The target is an aldehyde-activating protein from a gammaproteobacterium, and the sequence used here may be only one of its domains: MNYEGGCFCGKVRYAFEAGDISCADCHCTMCRRTSGAPYVSWLVVPDKAFSYTGDAPKQLQSSDDGTRFFCGDCGTPVACTNKSHPEIVDVTLGSMDRPEAFTPTFTVFEDTKLPFVLTHALNKD

The site in question mixes two kinds of surface. Its strands supply mostly apolar residues (A24, V44, P46, I88, F106, V108) plus the polar S22. The loops around them carry I21, S84, H85 and F109, along with a good deal of acid: D20, E87, E110, D111 and D125. The binder is a nanobody, a single antibody domain that usually makes contact through three loops, CDR1 to CDR3. Both chains are numbered sequentially from their first residue, so antibody numbering schemes don't apply. The starting nanobody is: QVQLQESGGGLVQAGGSLRLSCAASGSDREPYLTGWYRQAPGKQREFVAISVDKTIFYAGSVKGRFTISRDNAKNTVYLQMNSLEPEDTAVYYCNVIVASKDYWGQGTQVTVSA

Computed backbone of the complex, before any changes:
């Protein structure tokens, strides 16, 4: 499947070709602060399958291991990478052209989730 | 807390197959990420295969020969290694992320003879 997305103003664009794609909700404080949203839904994409097709995004090292990518003109966050798993690019669901094709199946950093956000219990032994 | 038990390594001739297993215990949560890494003598550790739910990644050197899989009932992650080559000789490490924390096994030796 071929997937595309980009920022609000259209300058930063990306594409990736992949099979099944996992989607996870991250409630960490960095995701909240860098997006201005209560949490961020991310697509887990193979780095080798991912490429920017428009302008290159700006980068922000948001932690020792993490780097966030966003449009320098309109501010849309588009991607995040982590040095611990360099083969993965996390892509913001909200910047996808067709975000409705994906359903989050995992939640991470629940310890910093805002109390008004509802989640499902995902515990399996 | 989370404990990983690797098994299935050993000595095998080139062209042969092995299946590595990694049993996880000590957590009531499903892993977000499961994976296999390897380290050959004198080299840096490299990723082999990683699974995040439905998304699966393979290193180019093993793609088409190795398969990562999971048995949720046994809480176990597998690495099926086919068409093994001497260059696959390494210590193989299991890796999981559970509750936003990385865990690593102690490794299992795989030796592929010519």
């Amino acid at each position: 499947m071929n997937y595309e997305g980009g920022c609000f103003c259209g300058k930063v664009r990306y594409a990736f070709e992949a099979g099944d794609i996992s989607c996870a909700d991250c409630h960490c404080t960095m995701c909240r602060r860098t997006s201005g949203a209560p949490y961020v839904s991310w697509l887990v994409v193979p780095d080798k399958a991912f490429s920017y097709t428009g302008d290159a995004p700006k980068q922000l090292q948001s932690s020792d291991d993490g780097t966030r990518f966003f449009c320098g003109d309109c501010g849309t966050p588009v991607a995040c990478t982590n040095k611990s798993h360099p083969e993965i690019v996390d892509v913001t669901l909200g910047s996808m052209d067709r975000p409705e094709a994906f359903t989050p199946t995992f939640t991470v950093f629940e310890d910093t989730k805002l109390p008004f956000v509802l989640t499902h219990a995902l515990n399996k032994d | 807390q989370v404990q990983l038990q690797e098994s299935g390594g050993g000595l095998v001739q080139a062209g042969g197959s092995l299946r590595l297993s990694c049993a996880a215990s000590g957590s009531d949560r499903e892993p977000y990420l499961t994976g296999w890494y390897r380290q050959a003598p004198g080299k840096q550790r490299e990723f082999v295969a990683i699974s995040v739910d439905k998304t699966i990644f393979y290193a180019g050197s093993v793609k088409g020969r190795f398969t990562i899989s999971r048995d949720n009932a046994k809480n176990t992650v597998y690495l099926q290694m086919n068409s093994l080559e001497p260059e696959d000789t390494a210590v193989y490490y299991c890796n999981v992320i559970v509750a936003s924390k990385d865990y690593w096994g102690q490794g299992t030796q795989v030796t592929v003879s010519a």

Every structure and every verdict below is computed, not measured, so "better binding" here only ever means that a model predicts it. Each step mutates the parent sequence, which is the best design so far.

Step 1 is the mutation I97F, in CDR3. The result is a better predicted binder, and F97 joins the parent sequence. The contacts don't explain why. The starting design has no trustworthy modelled pose to compare with, and in the new model F97 has no lasting contact with the target. All that changes chemically is that an aliphatic side chain becomes an aromatic one.

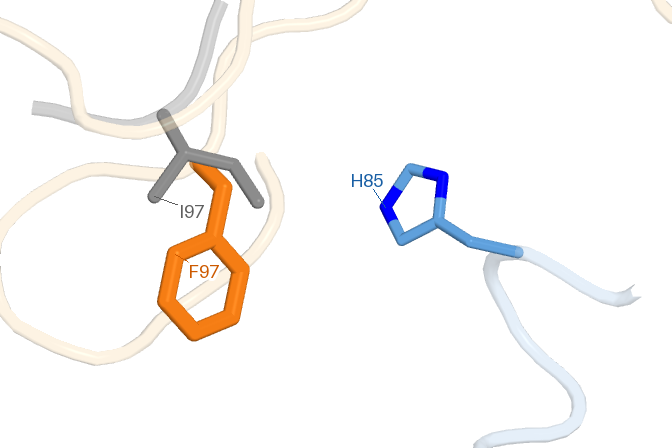
Close-up of I97F, with the old side chain in gray, the new one in orange and the target's H85 in blue. These views use one predicted model apiece and draw its polar contacts as dashes; some don't hold up in repeat predictions, and the text doesn't count them.

Step 2 is D53L with K54L, neighbours in CDR2. The double mutant is a poorer predicted binder, so the parent sequence stays. In the parent, D53 hydrogen-bonds to the target's T105, and K54 uses its backbone to hydrogen-bond to the target's S22. With both leucines in place the model no longer settles on a believable pose, so there are no new contacts to read. Two charged side chains have gone at once, and this step can't say which one matters.

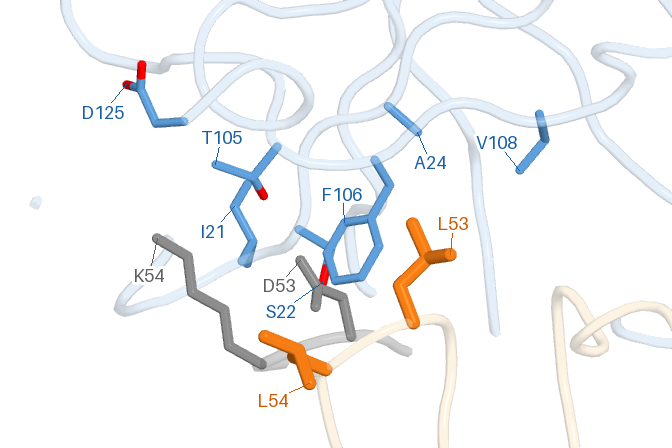
Close-up of D53L and K54L, with the target's I21, S22, A24, T105, F106, V108 and D125.

Step 3 is D53V in CDR2 with S100D in CDR3. By the score this pair is superior to the parent sequence, and both mutations are kept. V53 gives up the hydrogen bond to the target's T105 and rests against S22 and F106 instead. S100 already touched the target's F109; D100 still does, and its side chain adds a hydrogen bond to that residue's backbone, although it sits near the like-charged D111. Elsewhere, I50 gains contact with the target's I88. A likely reason is that valine suits apolar F106 better than aspartate does, but the two mutations share the credit.

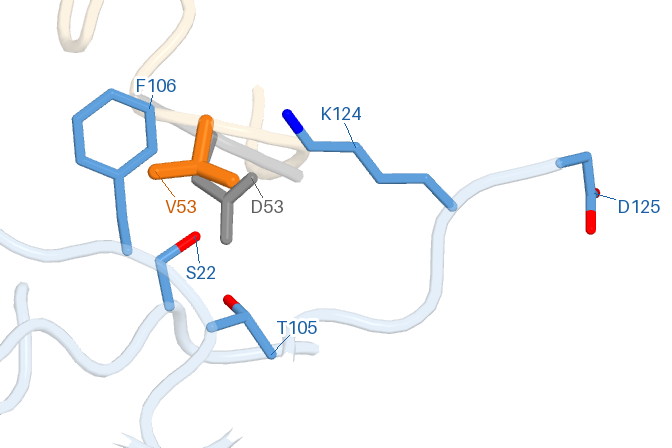
Close-up of D53V, with the target's S22, T105, F106, K124 and D125.

Step 4 is Y32S in CDR1 with D100V in CDR3. The modelled interface deteriorates, and neither is kept. Y32 had been lying against the target's A24, F106 and V108; S32 makes several hydrogen bonds around S22 and V44 instead. V100 leaves F109 for C26 and W42 of the target, with a backbone hydrogen bond to D90. The whole pose has shifted, so these contacts can't be compared one for one. Losing a large aromatic ring from an apolar patch is a plausible part of the cost.

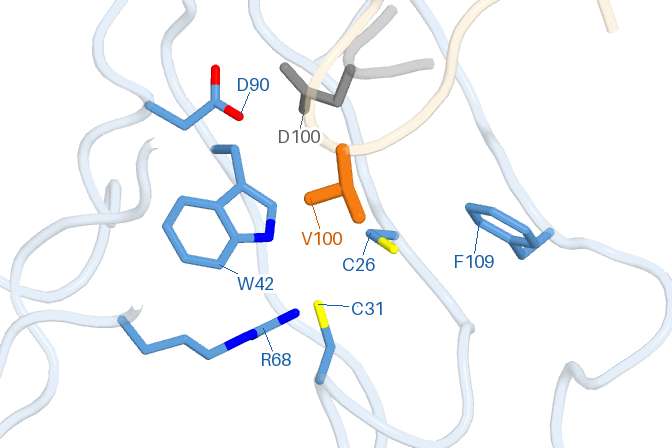
Close-up of D100V, with the old binder laid onto the new pose and the target's C26, C31, W42, R68, D90 and F109.

Step 5 is F57V, at the far end of CDR2. This single mutation makes a better predicted binder, and V57 is carried forward. F57 covered the target's V44, V45 and P46, while V57 touches P46 and E87. Nearby, T55 swaps a hydrogen bond to S22 for one from its side chain to the backbone of V44, and also rests against V44. I50 moves from I88 to H85, and Y37 loses its contact with H85. Perhaps the smaller side chain leaves T55 more room to engage V44.

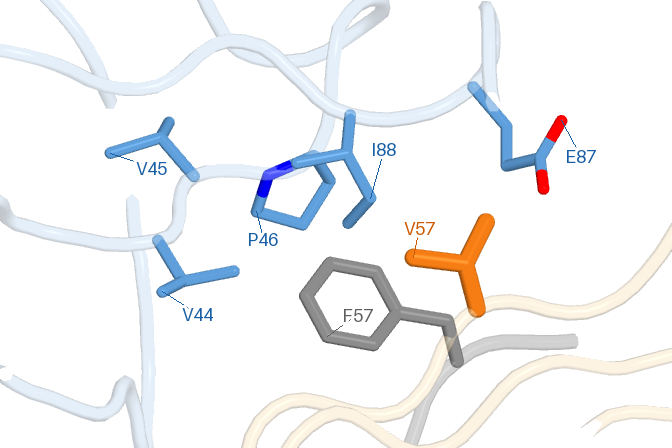
Close-up of F57V, with the target's V44, V45, P46, E87 and I88.

Step 6 is P31Y in CDR1 with D100G in CDR3. The pair is inferior by the score, and the parent sequence stands. Position 31 only grazes the target's F106, with proline or tyrosine alike. At position 100, glycine has no side chain to make the hydrogen bond to the backbone of F109, and just a marginal contact remains. F97 also loses its hold on F109. The visible losses are all in CDR3, though a share from P31Y can't be excluded.

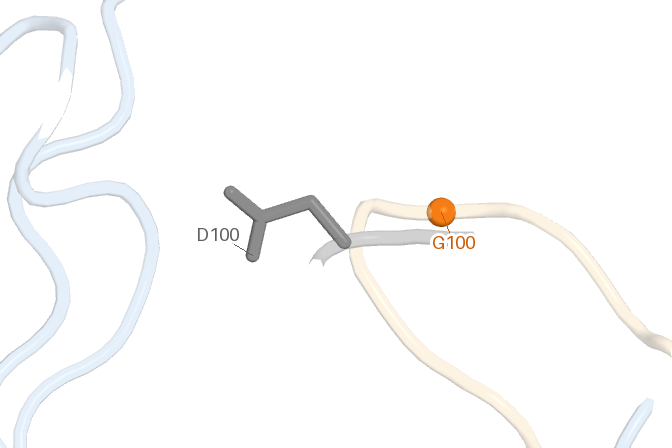
Close-up of D100G, with the old binder laid onto the new pose and no target residue close enough to be drawn.

Step 7 is P31Q with Y32F, both in CDR1. The prediction hardly moves, and the parent sequence is left as it is. Q31 has the same marginal contact with the target's F106 that P31 had. F32 keeps all of Y32's partners: A24, F106 and V108. The simplest reading is that the aromatic ring at position 32 does the work and its hydroxyl adds little, unless two small effects happen to cancel.

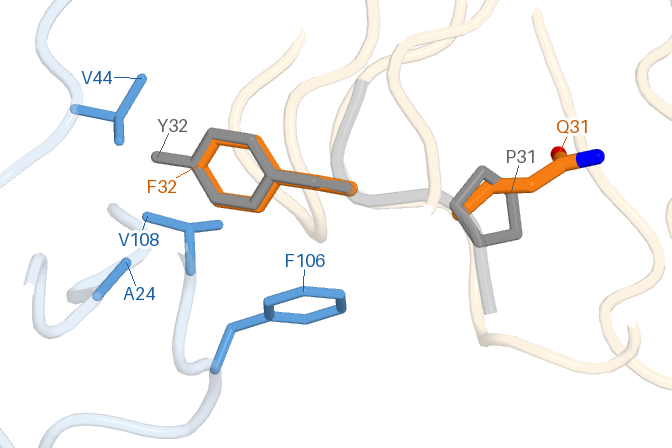
Close-up of Y32F and P31Q, with the target's A24, V44, F106 and V108.

Step 8 is K54L with T55S, side by side in CDR2. The outcome is a far poorer predicted binder, and both are dropped. In the parent, K54 lies against the target's D20 and hydrogen-bonds to S22 through its backbone. T55 does more: its backbone bonds to S22, its side chain bonds to the backbones of S22 and V44, and it touches V44 and P46. The mutant has no reliable pose. Serine could still hydrogen-bond but lacks threonine's methyl group, so lost apolar contact may contribute, as may the lost lysine charge.

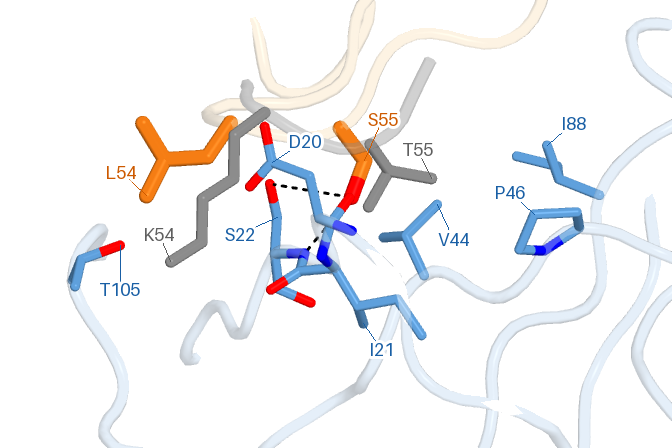
Close-up of T55S and K54L, with the target's D20, I21, S22, V44, P46, I88 and T105.

Step 9 is N95D, at the start of CDR3. The score calls it a tie, so N95 stays. Either side chain makes only a fleeting contact with the target's H85. With so little interface at stake, adding a negative charge has no clear predicted effect.

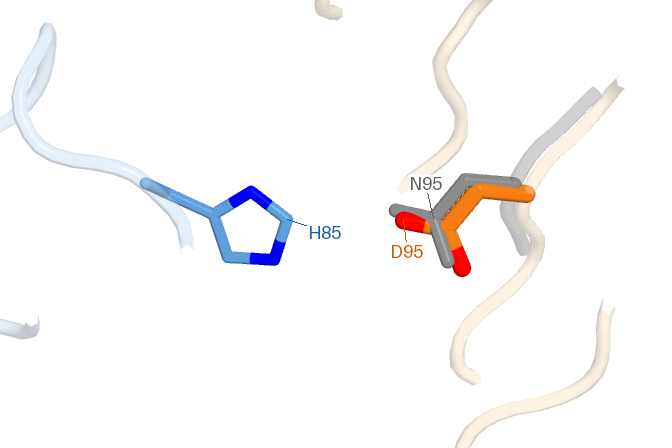
Close-up of N95D, with the target's H85.

Step 10 is I50Q with V52A, both in CDR2. The modelled interface deteriorates badly, and the parent sequence is retained. I50 rested against the target's H85 and E87; Q50 hydrogen-bonds to both but keeps its packing only against E87. A52 keeps the backbone hydrogen bond to S22 and the contact with V44, but loses I88. V53 also comes away from S22 and F106, while D102 gains a hydrogen bond to H85. New hydrogen bonds apparently don't make up for the lost apolar contact, though the two mutations can't be separated.

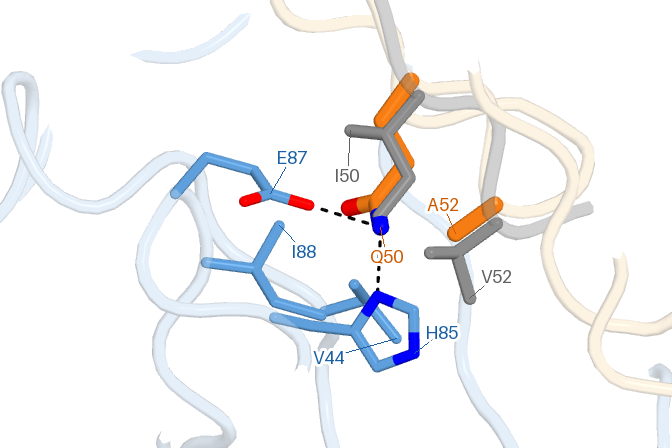
Close-up of I50Q and V52A, with the target's V44, H85, E87 and I88.

Step 11 is K54L alone. It gives a poorer predicted binder, and K54 stays. L54 keeps the backbone hydrogen bond to the target's S22 but trades D20 for I21. E30 loses F106, Y32 loses A24 and V53 loses S22, while V52 gains F106, and F97 and D102 both gain H85. A positive charge beside the acidic D20 is a reasonable explanation for lysine's advantage. The drop is smaller than in step 8, which suggests T55S did harm of its own there.

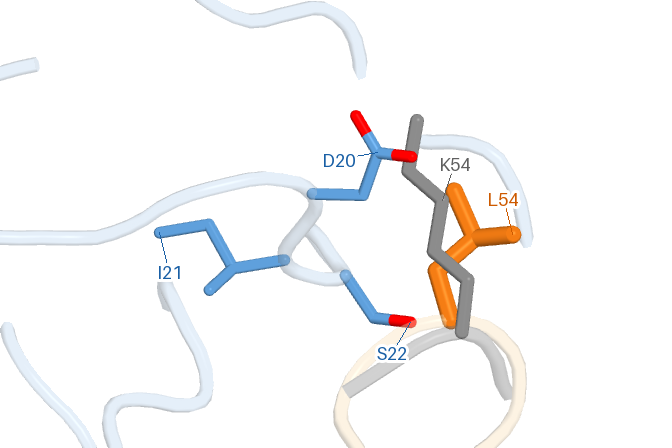
Close-up of K54L, with the target's D20, I21 and S22.

Step 12 is E30R with P31I, both in CDR1. The modelled interface improves, and both mutations enter the parent sequence. E30 already touched the target's F106; R30 still does, and adds a salt bridge to D125. I31 has the same slight contact with F106 as P31. Replacing an acid with a base near an acidic residue is the obvious candidate for the gain, though P31I came along with it.

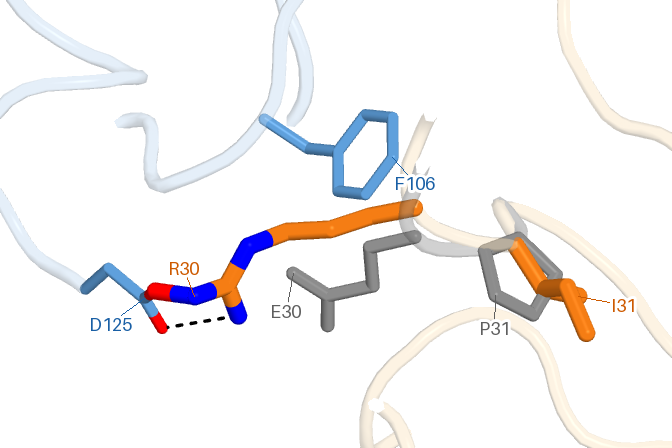
Close-up of E30R and P31I, with the target's F106 and D125.

Step 13 is R30H in CDR1 with I50Y in CDR2. This one is far inferior by the score, and the parent sequence holds. H30 has no lasting contact with the target, so both the salt bridge to D125 and the contact with F106 are gone. Y50 still touches H85 and I88, as I50 did, but V52 loses I88 and T55 loses I21. Histidine is a weaker base than arginine and often uncharged, which may account for part of the fall; the bulkier Y50 may account for the rest.

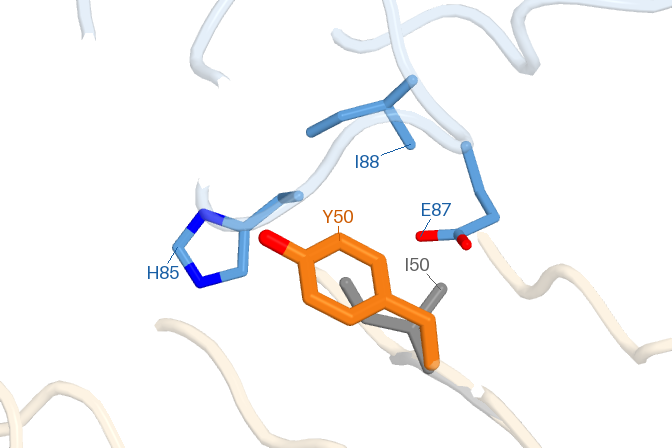
Close-up of I50Y, with the target's H85, E87 and I88.

Step 14 is K54M with V57W, both in CDR2. The pair makes a much poorer predicted binder, and neither is kept. M54 loses the backbone hydrogen bond to the target's S22 and only brushes that residue. W57 touches more apolar surface than V57 did, reaching V44, P46 and I88, yet T55 loses its hydrogen bond to the backbone of V44 and its contact with I21, gaining only a bond to S22. R30's salt bridge to D125 disappears too. Tryptophan's bulk may be disturbing its neighbours, but K54M is a suspect as well.

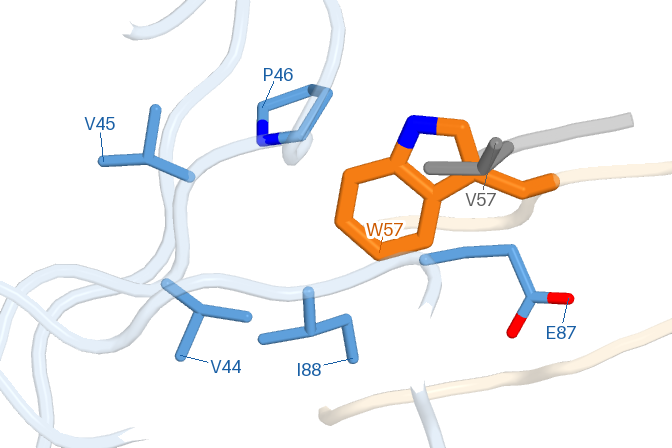
Close-up of V57W, with the target's V44, V45, P46, E87 and I88.

Step 15 is V98I, in CDR3. There is no real difference by the score, and V98 stays. Neither side chain has a lasting contact with the target, so one extra carbon has little to act on.

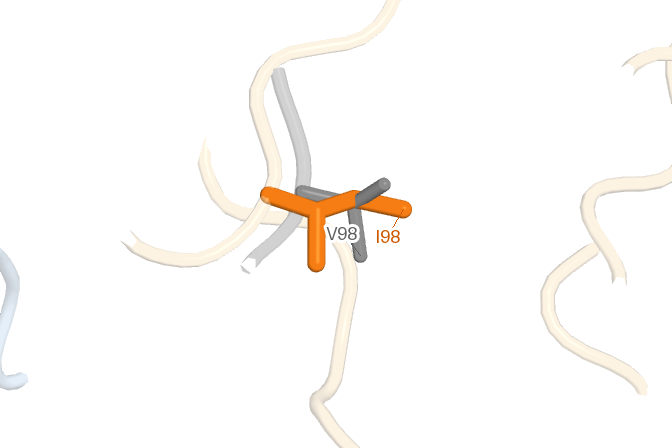
Close-up of V98I, with no target residue close enough to be drawn.

Step 16 is V53D in CDR2 with F97I in CDR3. The double mutant is a poorer predicted binder, and the parent sequence survives. D53 hydrogen-bonds to the target's S22 and T105 and still touches S22 and F106. I97 swaps F109 for H85. R29 gains a salt bridge to D111 and V52 gains F106, but Y32 loses A24, I50 loses H85 and V52 loses I88. The extra polar bonds seem not to repay the lost apolar contacts, with the blame shared between the two mutations.

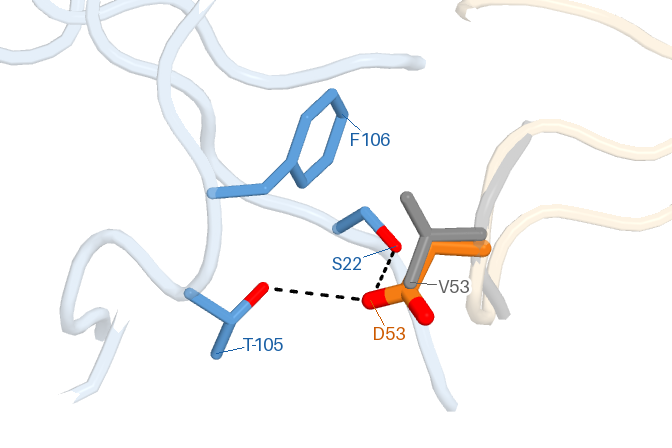
Close-up of V53D, with the target's S22, T105 and F106.

The best design overall is therefore the parent sequence from step 12, which carries E30R, P31I, D53V, F57V, I97F and S100D. It is a far better predicted binder than the starting nanobody, and its modelled pose is a confident one: QVQLQESGGGLVQAGGSLRLSCAASGSDRRIYLTGWYRQAPGKQREFVAISVVKTIVYAGSVKGRFTISRDNAKNTVYLQMNSLEPEDTAVYYCNVFVADKDYWGQGTQVTVSA

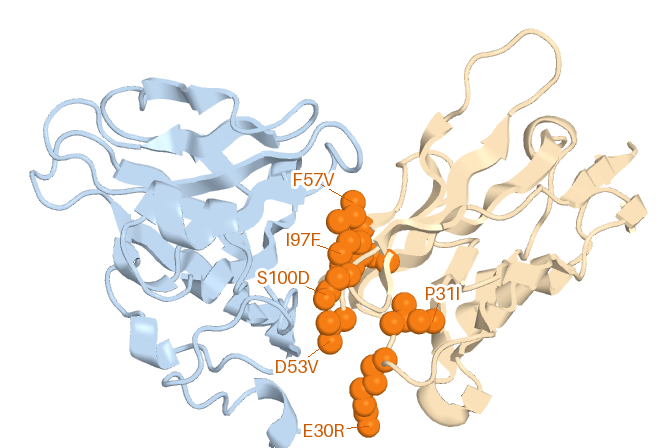
The whole final complex, with the target in pale blue, the binder in pale orange and the side chains that differ from the start as orange spheres.

So what does this target want from a binder, as far as the predictions go? Mostly a CDR2 that fits closely against the strands. They favor apolar side chains at positions 50 and 52, facing H85, V44 and I88, and a valine at 53 against S22 and F106. They favor keeping T55, which combines hydrogen bonds with apolar contact, and a compact valine at 57, since phenylalanine does worse there and tryptophan fared badly in a pair. Position 54 wants lysine: leucine alone is poorer, and methionine lost out in company.

In CDR1, an aromatic ring at 32 suits A24, F106 and V108, and an arginine at 30 can pair with D125. In CDR3, F97 and D100 both work against F109, and D100 does better than the serine, valine or glycine tried there, though always alongside another mutation. Its closeness to D111 remains a possible weakness. Positions 31, 95 and 98 make little contact and look like poor places to seek large gains.

What to avoid is trading apolar contact over the strands for extra hydrogen bonds, adding bulk at 57, or removing positive charge near the acidic loops. Whether any of these designs really binds is unknown until someone tests it.